# Editing an antibody Fv against a DUF3144 domain-containing protein from Hyphomicrobiales

Target: MNGTENGTARTDKSSETEKFVRLADRFIRVANSANSKLLATDIHMAFLYGAARYNAFVAKNVMDVDDHEAFVTEMAAAYTEMLRNHLADPSV

Starting Fv, with the heavy and light chains each numbered sequentially: VH: EVHLVESGGALVKPGGSLKLSCAASGFIILVNRMSWVRQTPDKRLEWVATIGYGGGTTYYPDSVKGQFTISRDNAKNTLYLQMSSLKSEDTAMYYCSIRGLTFKTYWGQGTSVTVSS VL: DVLMTQTPLSLPVSLGDQASISCKSSQSVLYNNYYDSLEWYLQKPGQSPKLLVYKASSRASGVPDRFSGSGSGTDFTLKISRVEAEDLGTYYCFQSGPSTSAFGGGTKLEIK

Backbone model:
């Protein structure tokens, strides 16, 4: 995406998706930086622990989820599909 | 606020092809599971396609498998349904839909497809 | 593919009556051994379908408590305790599985 929109009418809808991907990349860069001193096999579990903890916070305090097990079921399905997709991605 | 807007519905002859679009706003389609549902003139609802989280997996009922293809363009935040070898029974209003992690559901207004000689 | 059989096809009522709609699936709709992935939708003329009930018995946000869903496994029921004019339209049950999904044939709730 070229971010040269010159202040005219908004025409760059790709910027929302690009911002989301850049945020995800920032998380990955933190993990890559830690790999200079820690094993990747420890780091990926720390990532999973942190994700579970943050997502629990969001469910309880932002979304006010009333059925925690249904939320767990849906989050696990989402993660499973994404992990399979990334495992199949040759650029990973 | 989530909005879904379908487009591309048309009158086509049997055997023809058509590509429907669903422009999404208020959420990122890249990390959501999305579906196409059609409503035939007799008011029956039929699920016709789902694309999974991350876009690597697609699902279809037997009735349209090999005929319809769901896809998306993440940069445009847009879902597609490519339809081929169209038959009169494919005449319907086509909706895109999403169900979120908390079971909230959203539907577009639909786009009309008519298959007729 | 799962077959969803919905009865009756048409349900004429007077305002204030109780209404009951049945939905039966050809196989269990239990998802991940935890919840029945069965939904009920209402569609009014000229509108997109609107979710009423999810997980067989949970009412969606903003849905009045006169709507109640029940059942498990393969047999499900939607009840409306006192029908109001705004409840008229066509009701559909819907099952979603890990891969495929299916709607019931619909029930038109209409005034006698």
């Amino acid at each position: 995406m070229n971010g040269t929109e010159n202040g005219t009418a908004r025409t760059d809808k790709s910027s929302e998706t690009e911002k989301f991907v850049r945020l995800a990349d920032r998380f990955i860069r933190v993990a890559n930086s830690a790999n200079s001193k820690l094993l990747a096999t420890d780091i990926h579990m720390a990532f999973l622990y942190g994700a579970a903890r943050y997502n629990a916070f969001v469910a309880k305090n932002v979304m006010d989820v009333d059925d925690h097990e249904a939320f767990v079921t849906e989050m696990a399905a989402a993660y499973t599909e994404m992990l399979r997709n990334h495992l199949a991605d040759p650029s990973v | 606020e989530v909005h879904l807007v379908e487009s591309g519905g048309a009158l086509v002859k049997p055997g023809g092809s058509l590509k429907l679009s669903c422009a999404a706003s208020g959420f990122i389609i890249l990390v959501n599971r999305m579906s196409w549902v059609r409503q035939t003139p007799d008011k029956r609802l039929e699920w016709v396609a789902t694309i999974g989280y991350g876009g690597g997996t697609t699902y279809y009922p037997d009735s349209v498998k090999g005929q319809f293809t769901i896809s998306r363009d993440n940069a445009k935040n847009t879902l597609y349904l490519q339809m081929s070898s169209l038959k009169s029974e494919d005449t319907a209003m086509y909706y895109c839909s999403i169900r979120g992690l908390t079971f909230k559901t959203y539907w577009g207004q639909g786009t009309s497809v008519t298959v007729s000689s | 593919d799962v077959l969803m059989t919905q009865t009756p096809l048409s349900l004429p009522v007077s305002l204030g009556d109780q209404a009951s709609i049945s939905c039966k699936s050809s196989q269990s709709v239990l998802y991940n051994n935890y919840y029945d992935s069965l939904e009920w939708y209402l569609q009014k003329p000229g509108q997109s379908p609107k979710l009423l009930v999810y997980k067989a018995s949970s009412r969606a946000s903003g849905v009045p408590d006169r709507f109640s869903g029940s059942g498990s496994g393969t047999d499900f029921t939607l009840k409306i305790s006192r029908v109001e004019a705004e409840d008229l339209g066509t009701y559909y049950c819907f099952q979603s599985g890990p891969s495929t999904s299916a709607f019931g044939g619909g029930t038109k709730l209409e005034i006698k």

All structures and outcomes here are computed, not measured, and each edit is judged by comparing predicted interfaces.

## Design 1: glycine in place of heavy Arg33

Heavy Arg33, in CDR-H1, forms a salt bridge with the target's Glu81. With glycine there, the Fv is predicted to bind far worse. No reliable pose emerges, which suggests that this charge pair helps anchor the complex. Arginine stays.

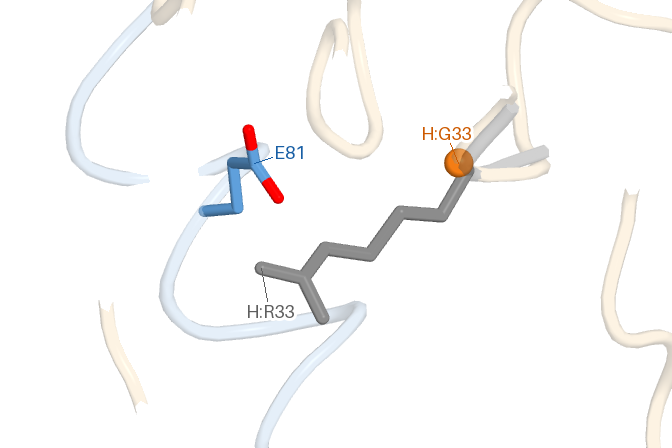
Glycine in place of heavy Arg33 near Glu81, with the old side chain gray, the new residue orange and the target's residues blue. Only one of the repeated predictions is pictured each time, with dashes for its possible hydrogen bonds; the text follows the consensus of the predictions, so the two can differ.

## Design 2: asparagine in place of heavy Phe103

Heavy Phe103, in CDR-H3, rests against the target's Ala70 and Glu74. Computed binding goes down with asparagine, and the pose becomes uncertain. A small polar amide probably cannot cover this helical surface as the ring does, so phenylalanine remains.

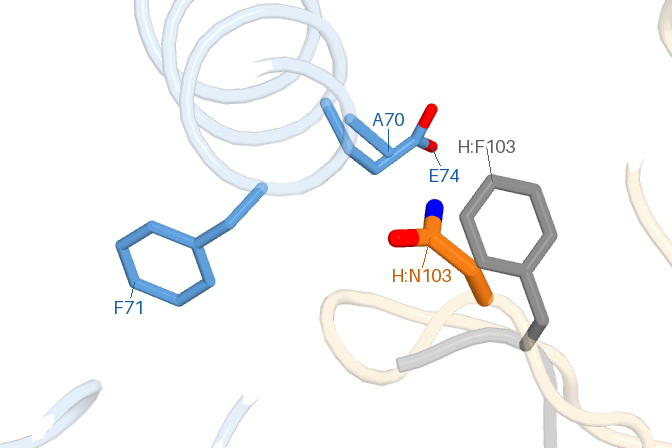
Asparagine in place of heavy Phe103, with target Ala70, Phe71 and Glu74.

## Design 3: arginine in place of heavy Tyr53

In CDR-H2, heavy Tyr53 lies against target Ala78 and Glu81 and makes backbone hydrogen bonds with Glu81 and Asn85. Arginine brings a predicted gain, making this the best design so far.

The new residue keeps those contacts, reaches target Met82 and adds a salt bridge to Glu81. Heavy Val31 now touches Met82 too. Arginine likely suits the site because its long stem can pack while its tip pairs with the acid.

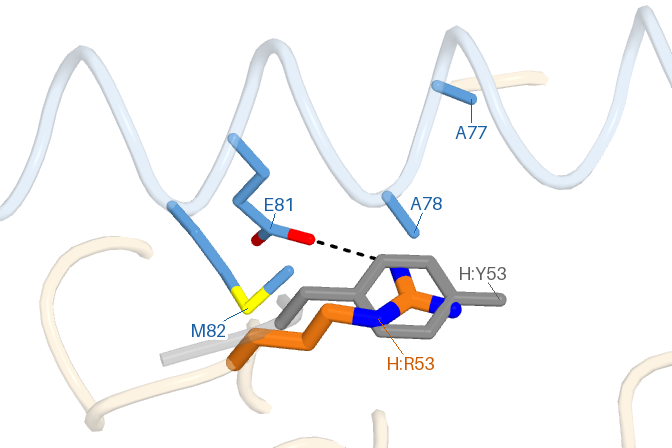
Arginine in place of heavy Tyr53, with target Ala77, Ala78, Glu81 and Met82.

## Design 4: serine in place of light Tyr34

Light Tyr34, in CDR-L1, hydrogen-bonds to target Asp67 and leans on Asp67, Glu69 and Ala70. The serine version is expected to be a stronger binder, and the edit is carried forward alongside heavy Arg53.

Serine gives up those partners and instead touches and hydrogen-bonds to target Thr73. A short hydroxyl side chain may let the loop settle more comfortably against the helix.

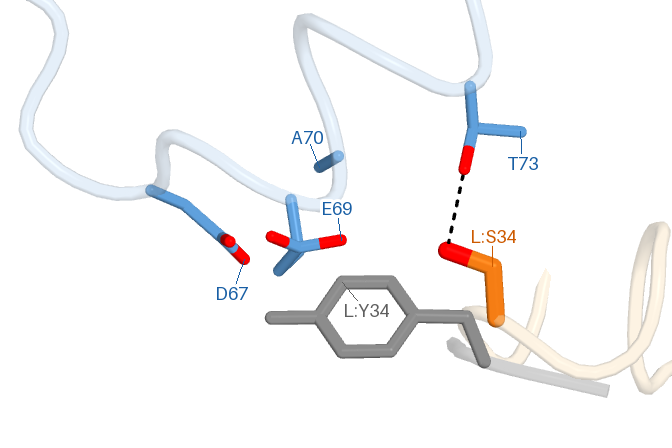
Serine in place of light Tyr34, with target Asp67, Glu69, Ala70 and Thr73.

## Design 5: proline in place of light Asn32

In the best design so far, light Asn32 of CDR-L1 only grazes target Thr73. Proline causes a large predicted loss and is dropped. The complex has no dependable pose. With so little contact to lose, the likely cause is that proline's constrained backbone distorts the loop.

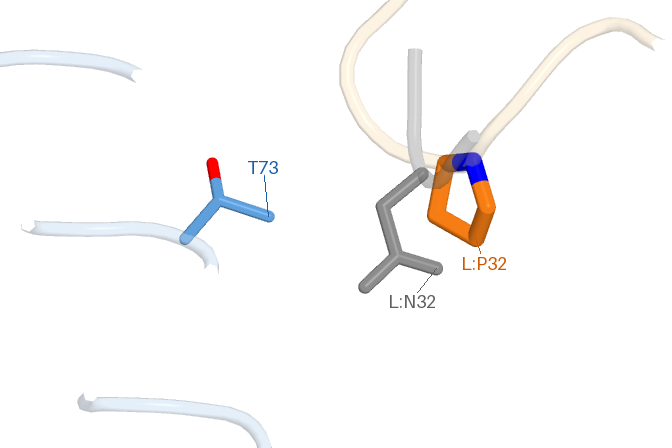
Proline in place of light Asn32, with target Thr73.

## Design 6: glycine in place of heavy Arg99

Heavy Arg99, in CDR-H3, makes a salt bridge with target Glu74. The glycine design is predicted to bind worse, so arginine stays. Glycine has no consistent contact with the target, and the missing charge pair probably accounts for the loss.

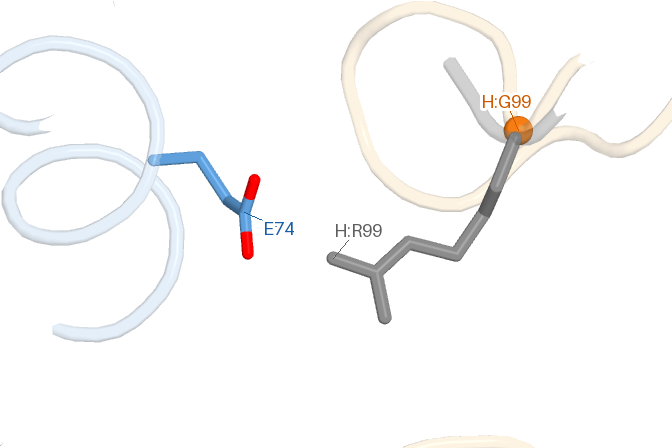
Glycine in place of heavy Arg99, with target Glu74.

## Design 7: isoleucine in place of heavy Val31

Heavy Val31, in CDR-H1, sits against target Phe20 and Met82. Isoleucine leaves computed binding about level, and valine is retained.

Isoleucine touches Phe20 but not Met82, and heavy Ile28 loses its own contact with Phe20. The extra carbon seems to rearrange this hydrophobic patch without improving it.

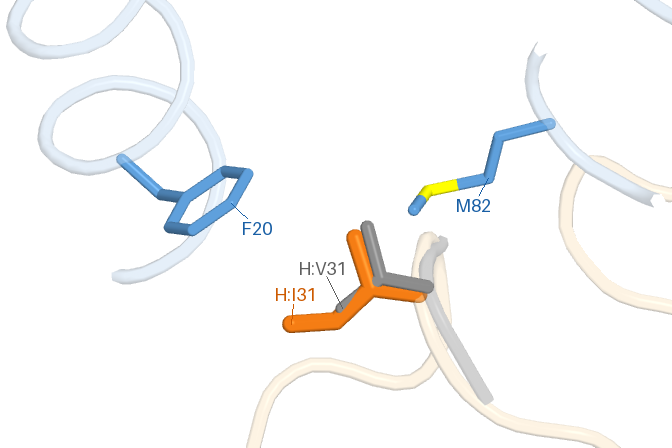
Isoleucine in place of heavy Val31, with target Phe20 and Met82.

## Design 8: glycine in place of light Asn32

This edit removes the side chain of light Asn32, which just brushes target Thr73. Predicted binding is essentially unchanged, and the edit is not kept.

Glycine is equally peripheral, and a backbone hydrogen bond from heavy Gly26 to target Glu16 disappears at no evident net cost. The asparagine side chain looks dispensable, supporting the idea that proline's trouble lies in the backbone.

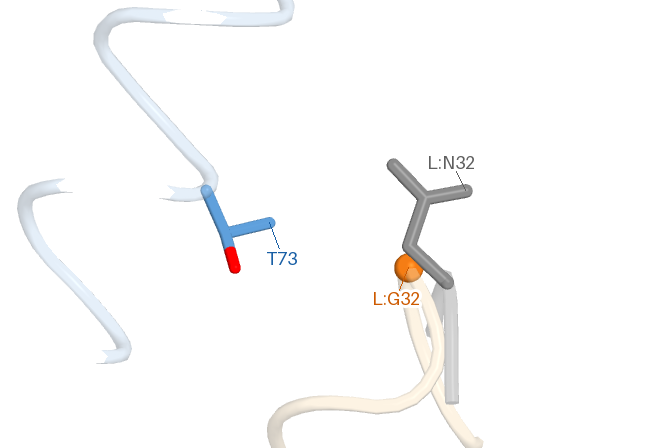
Glycine in place of light Asn32, with target Thr73.

## Design 9: alanine in place of heavy Arg53

Heavy Arg53 spans target Ala78, Glu81 and Met82, with a salt bridge to Glu81 and backbone hydrogen bonds to Glu81 and Asn85. With alanine, computed binding falls sharply and the pose is no longer reliable. A methyl group supplies neither charge nor much packing, and losing both probably explains the drop. Arginine remains.

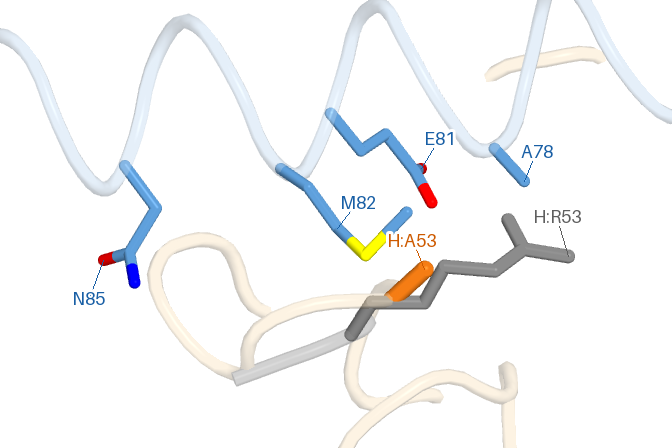
Alanine in place of heavy Arg53, with target Ala78, Glu81, Met82 and Asn85.

## Design 10: threonine in place of heavy Leu101

Heavy Leu101, in CDR-H3, nestles against target Glu74 and Met75. Threonine is expected to make a weaker binder and is set aside. It touches the same residues, so the contacts alone do not explain the loss. A smaller, more polar side chain may bury this surface less well.

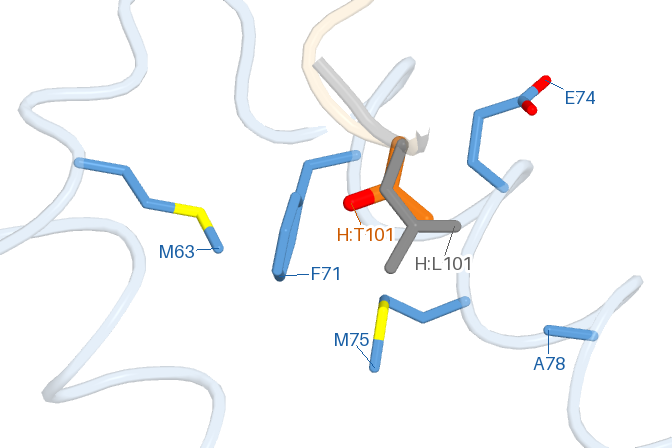
Threonine in place of heavy Leu101, with target Met63, Phe71, Glu74, Met75 and Ala78.

## Design 11: tyrosine in place of heavy Arg53

The original tyrosine returns, now alongside light Ser34, replacing the arginine that pairs with target Glu81 and reaches Met82. The result is a predicted loss, and arginine stays.

Tyrosine keeps the Ala78 and Glu81 packing and the backbone hydrogen bonds, but lacks the salt bridge and the Met82 contact. Heavy Val31 also leaves Met82, and heavy Gly26 loses its bond to target Glu16. Arginine's apparent advantage thus survives the light-chain edit.

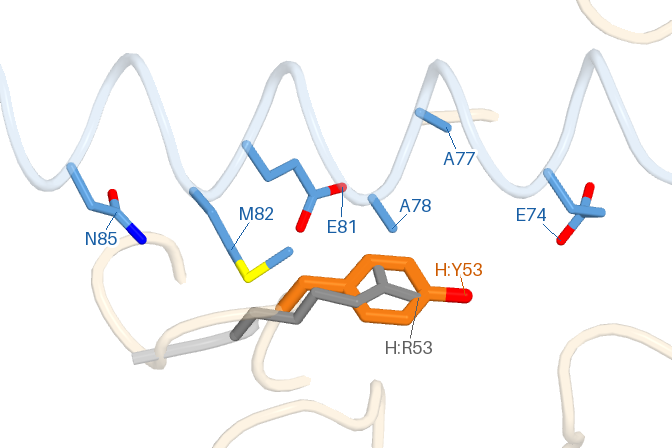
Tyrosine in place of heavy Arg53, with target Glu74, Ala77, Ala78, Glu81, Met82 and Asn85.

## Design 12: aspartate in place of heavy Phe27

Heavy Phe27, in CDR-H1, has only marginal contact with target Glu16. The aspartate design is predicted to bind much worse and is discarded. It yields no trustworthy pose. The ring may support the loop from within, and a negative charge near Glu16 could add repulsion.

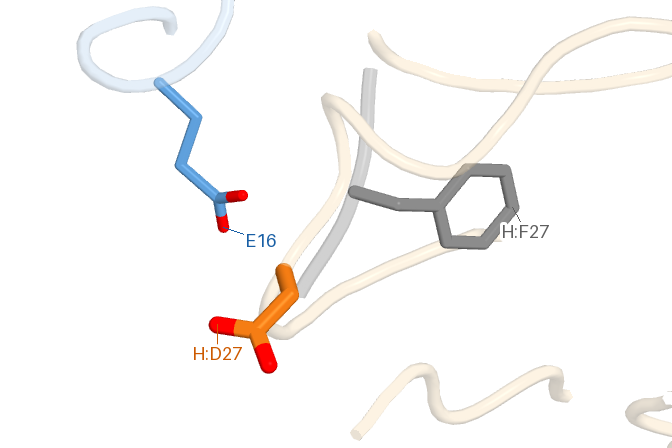
Aspartate in place of heavy Phe27, laid onto the earlier design's pose, with target Glu16.

## Design 13: phenylalanine in place of heavy Arg53

A nonpolar ring replaces heavy Arg53, the partner of target Ala78, Glu81, Met82 and Asn85. Computed binding goes down, leaving the best design so far unchanged.

Phenylalanine keeps and loses the same contacts as tyrosine. Both rings cost less than alanine, suggesting that bulk holds the pose while arginine's charge and reach add to it.

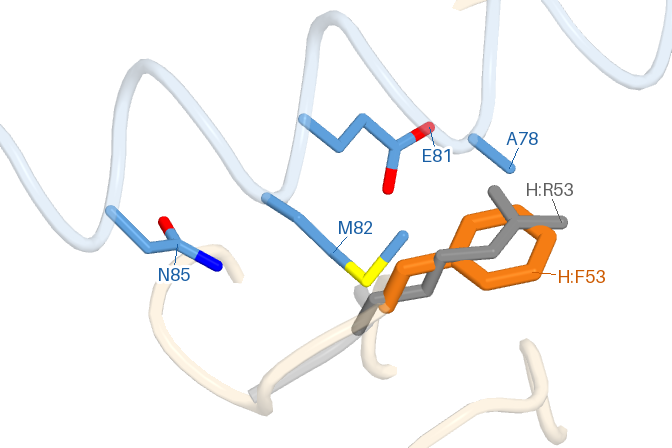
Phenylalanine in place of heavy Arg53, with target Ala78, Glu81, Met82 and Asn85.

## Design 14: leucine in place of light Ser34

Light Ser34 touches and hydrogen-bonds to target Thr73. Leucine is expected to give a far weaker binder, so serine stays. No convincing pose is found. Size alone is an unlikely cause, since the larger tyrosine supports a pose. Serine and tyrosine both offer a hydrogen-bonding hydroxyl, which leucine lacks.

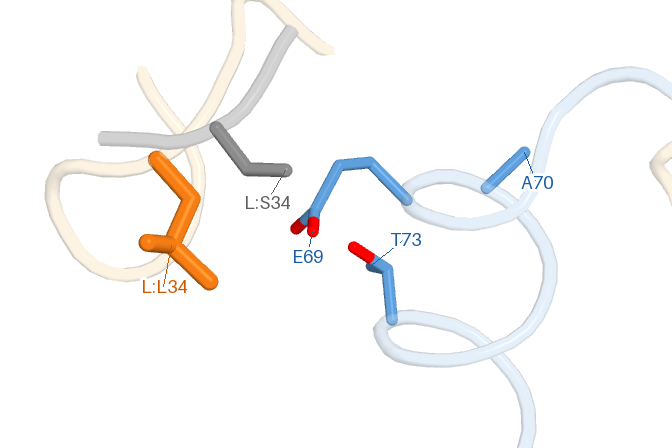
Leucine in place of light Ser34, with target Glu69, Ala70 and Thr73.

## Design 15: isoleucine in place of heavy Leu101

Heavy Leu101, lying against target Glu74 and Met75, is exchanged for its isomer. The Fv is predicted to bind about as well as before, and leucine is kept.

Isoleucine touches Glu74 but loses Met75. Threonine keeps both yet fares worse, so hydrophobic bulk seems to matter more than the exact contacts.

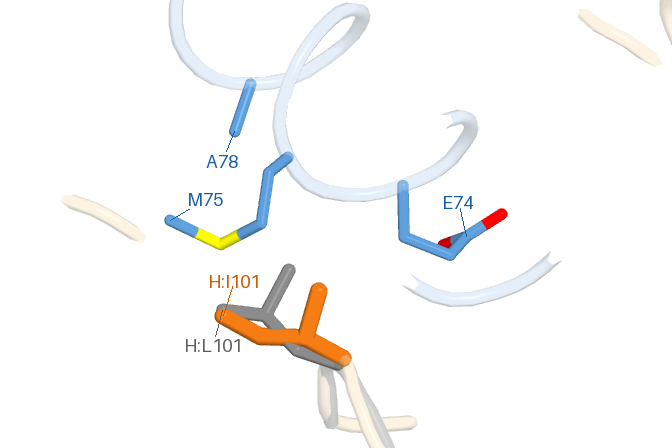
Isoleucine in place of heavy Leu101, with target Glu74, Met75 and Ala78.

## Design 16: isoleucine in place of heavy Gly54

Heavy Gly54, in CDR-H2, scarcely reaches target Asn85. Computed binding goes up with isoleucine, and this becomes the best design so far.

The new side chain packs against target Met82, Asn85 and His86. It probably fills space that glycine leaves empty, extending the interface along the helix held by heavy Arg53.

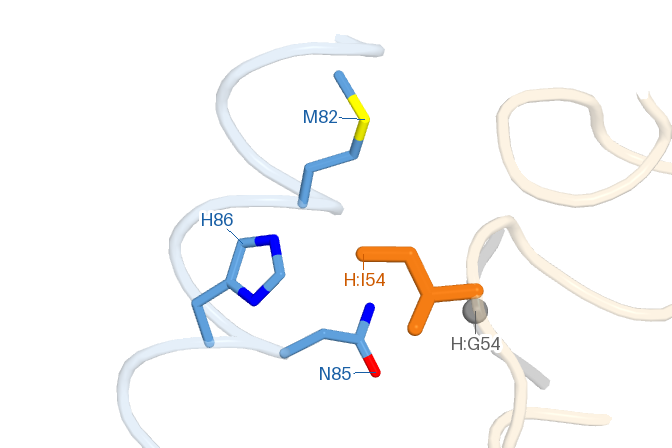
Isoleucine in place of heavy Gly54, with target Met82, Asn85 and His86.

## Design 17: serine in place of heavy Val31

With heavy Ile54 now present, heavy Val31 still contacts target Phe20 and Met82. Serine produces a predicted loss and is not adopted.

It touches only Phe20. Isoleucine at position 31 also loses Met82 without a clear penalty, so the likelier problem is a small polar group on a hydrophobic patch.

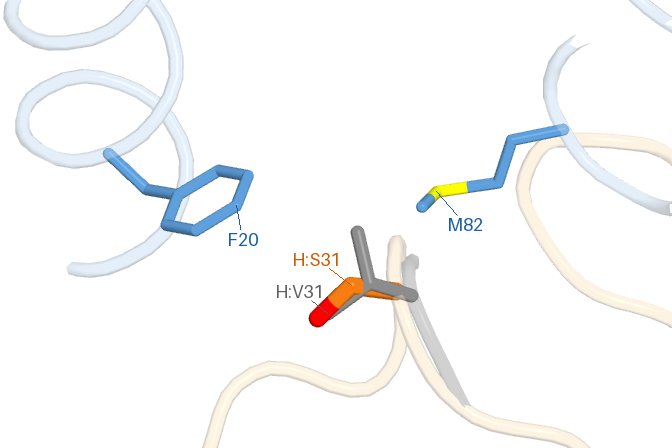
Serine in place of heavy Val31, with target Phe20 and Met82.

## The final design and what the target wants

The best overall is Design 16, which carries heavy Arg53, heavy Ile54 and light Ser34. It is predicted to bind far better than the starting Fv, though confidence in the modelled interface is moderate.

Final sequence: VH: EVHLVESGGALVKPGGSLKLSCAASGFIILVNRMSWVRQTPDKRLEWVATIGRIGGTTYYPDSVKGQFTISRDNAKNTLYLQMSSLKSEDTAMYYCSIRGLTFKTYWGQGTSVTVSS VL: DVLMTQTPLSLPVSLGDQASISCKSSQSVLYNNSYDSLEWYLQKPGQSPKLLVYKASSRASGVPDRFSGSGSGTDFTLKISRVEAEDLGTYYCFQSGPSTSAFGGGTKLEIK

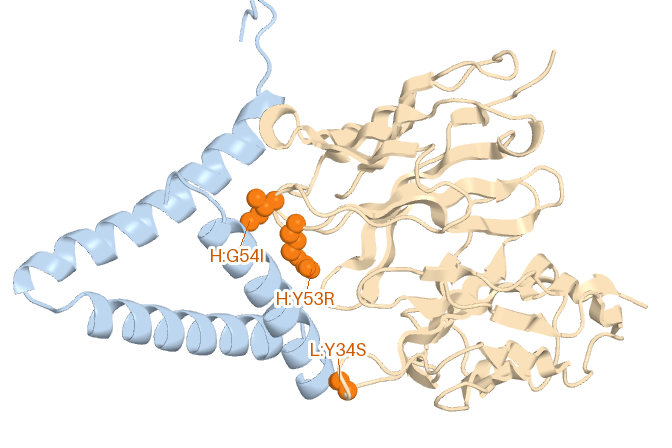
The whole final complex, with the target pale blue, the binder pale orange and the side chains that differ from the start as orange spheres.

The predictions favor positive charges facing the target's acidic helix: heavy Arg33 and Arg53 at Glu81, and heavy Arg99 at Glu74. Light Lys55 also pairs with target Asp67, though no edit tests it.

Around these charges they favor hydrophobic side chains. That means valine or isoleucine at heavy 31 against target Phe20, isoleucine at heavy 54 against Met82 and His86, leucine or isoleucine at heavy 101 near Glu74 and Met75, and phenylalanine at heavy 103 over Ala70. At light 34, they prefer a small hydroxyl that reaches target Thr73.

They disfavor stripping the arginines, putting small polar residues at the hydrophobic positions, and leucine at light 34. Proline at light 32 and aspartate at heavy 27 are also best avoided: even residues that hardly meet the target may be needed to keep a loop in shape.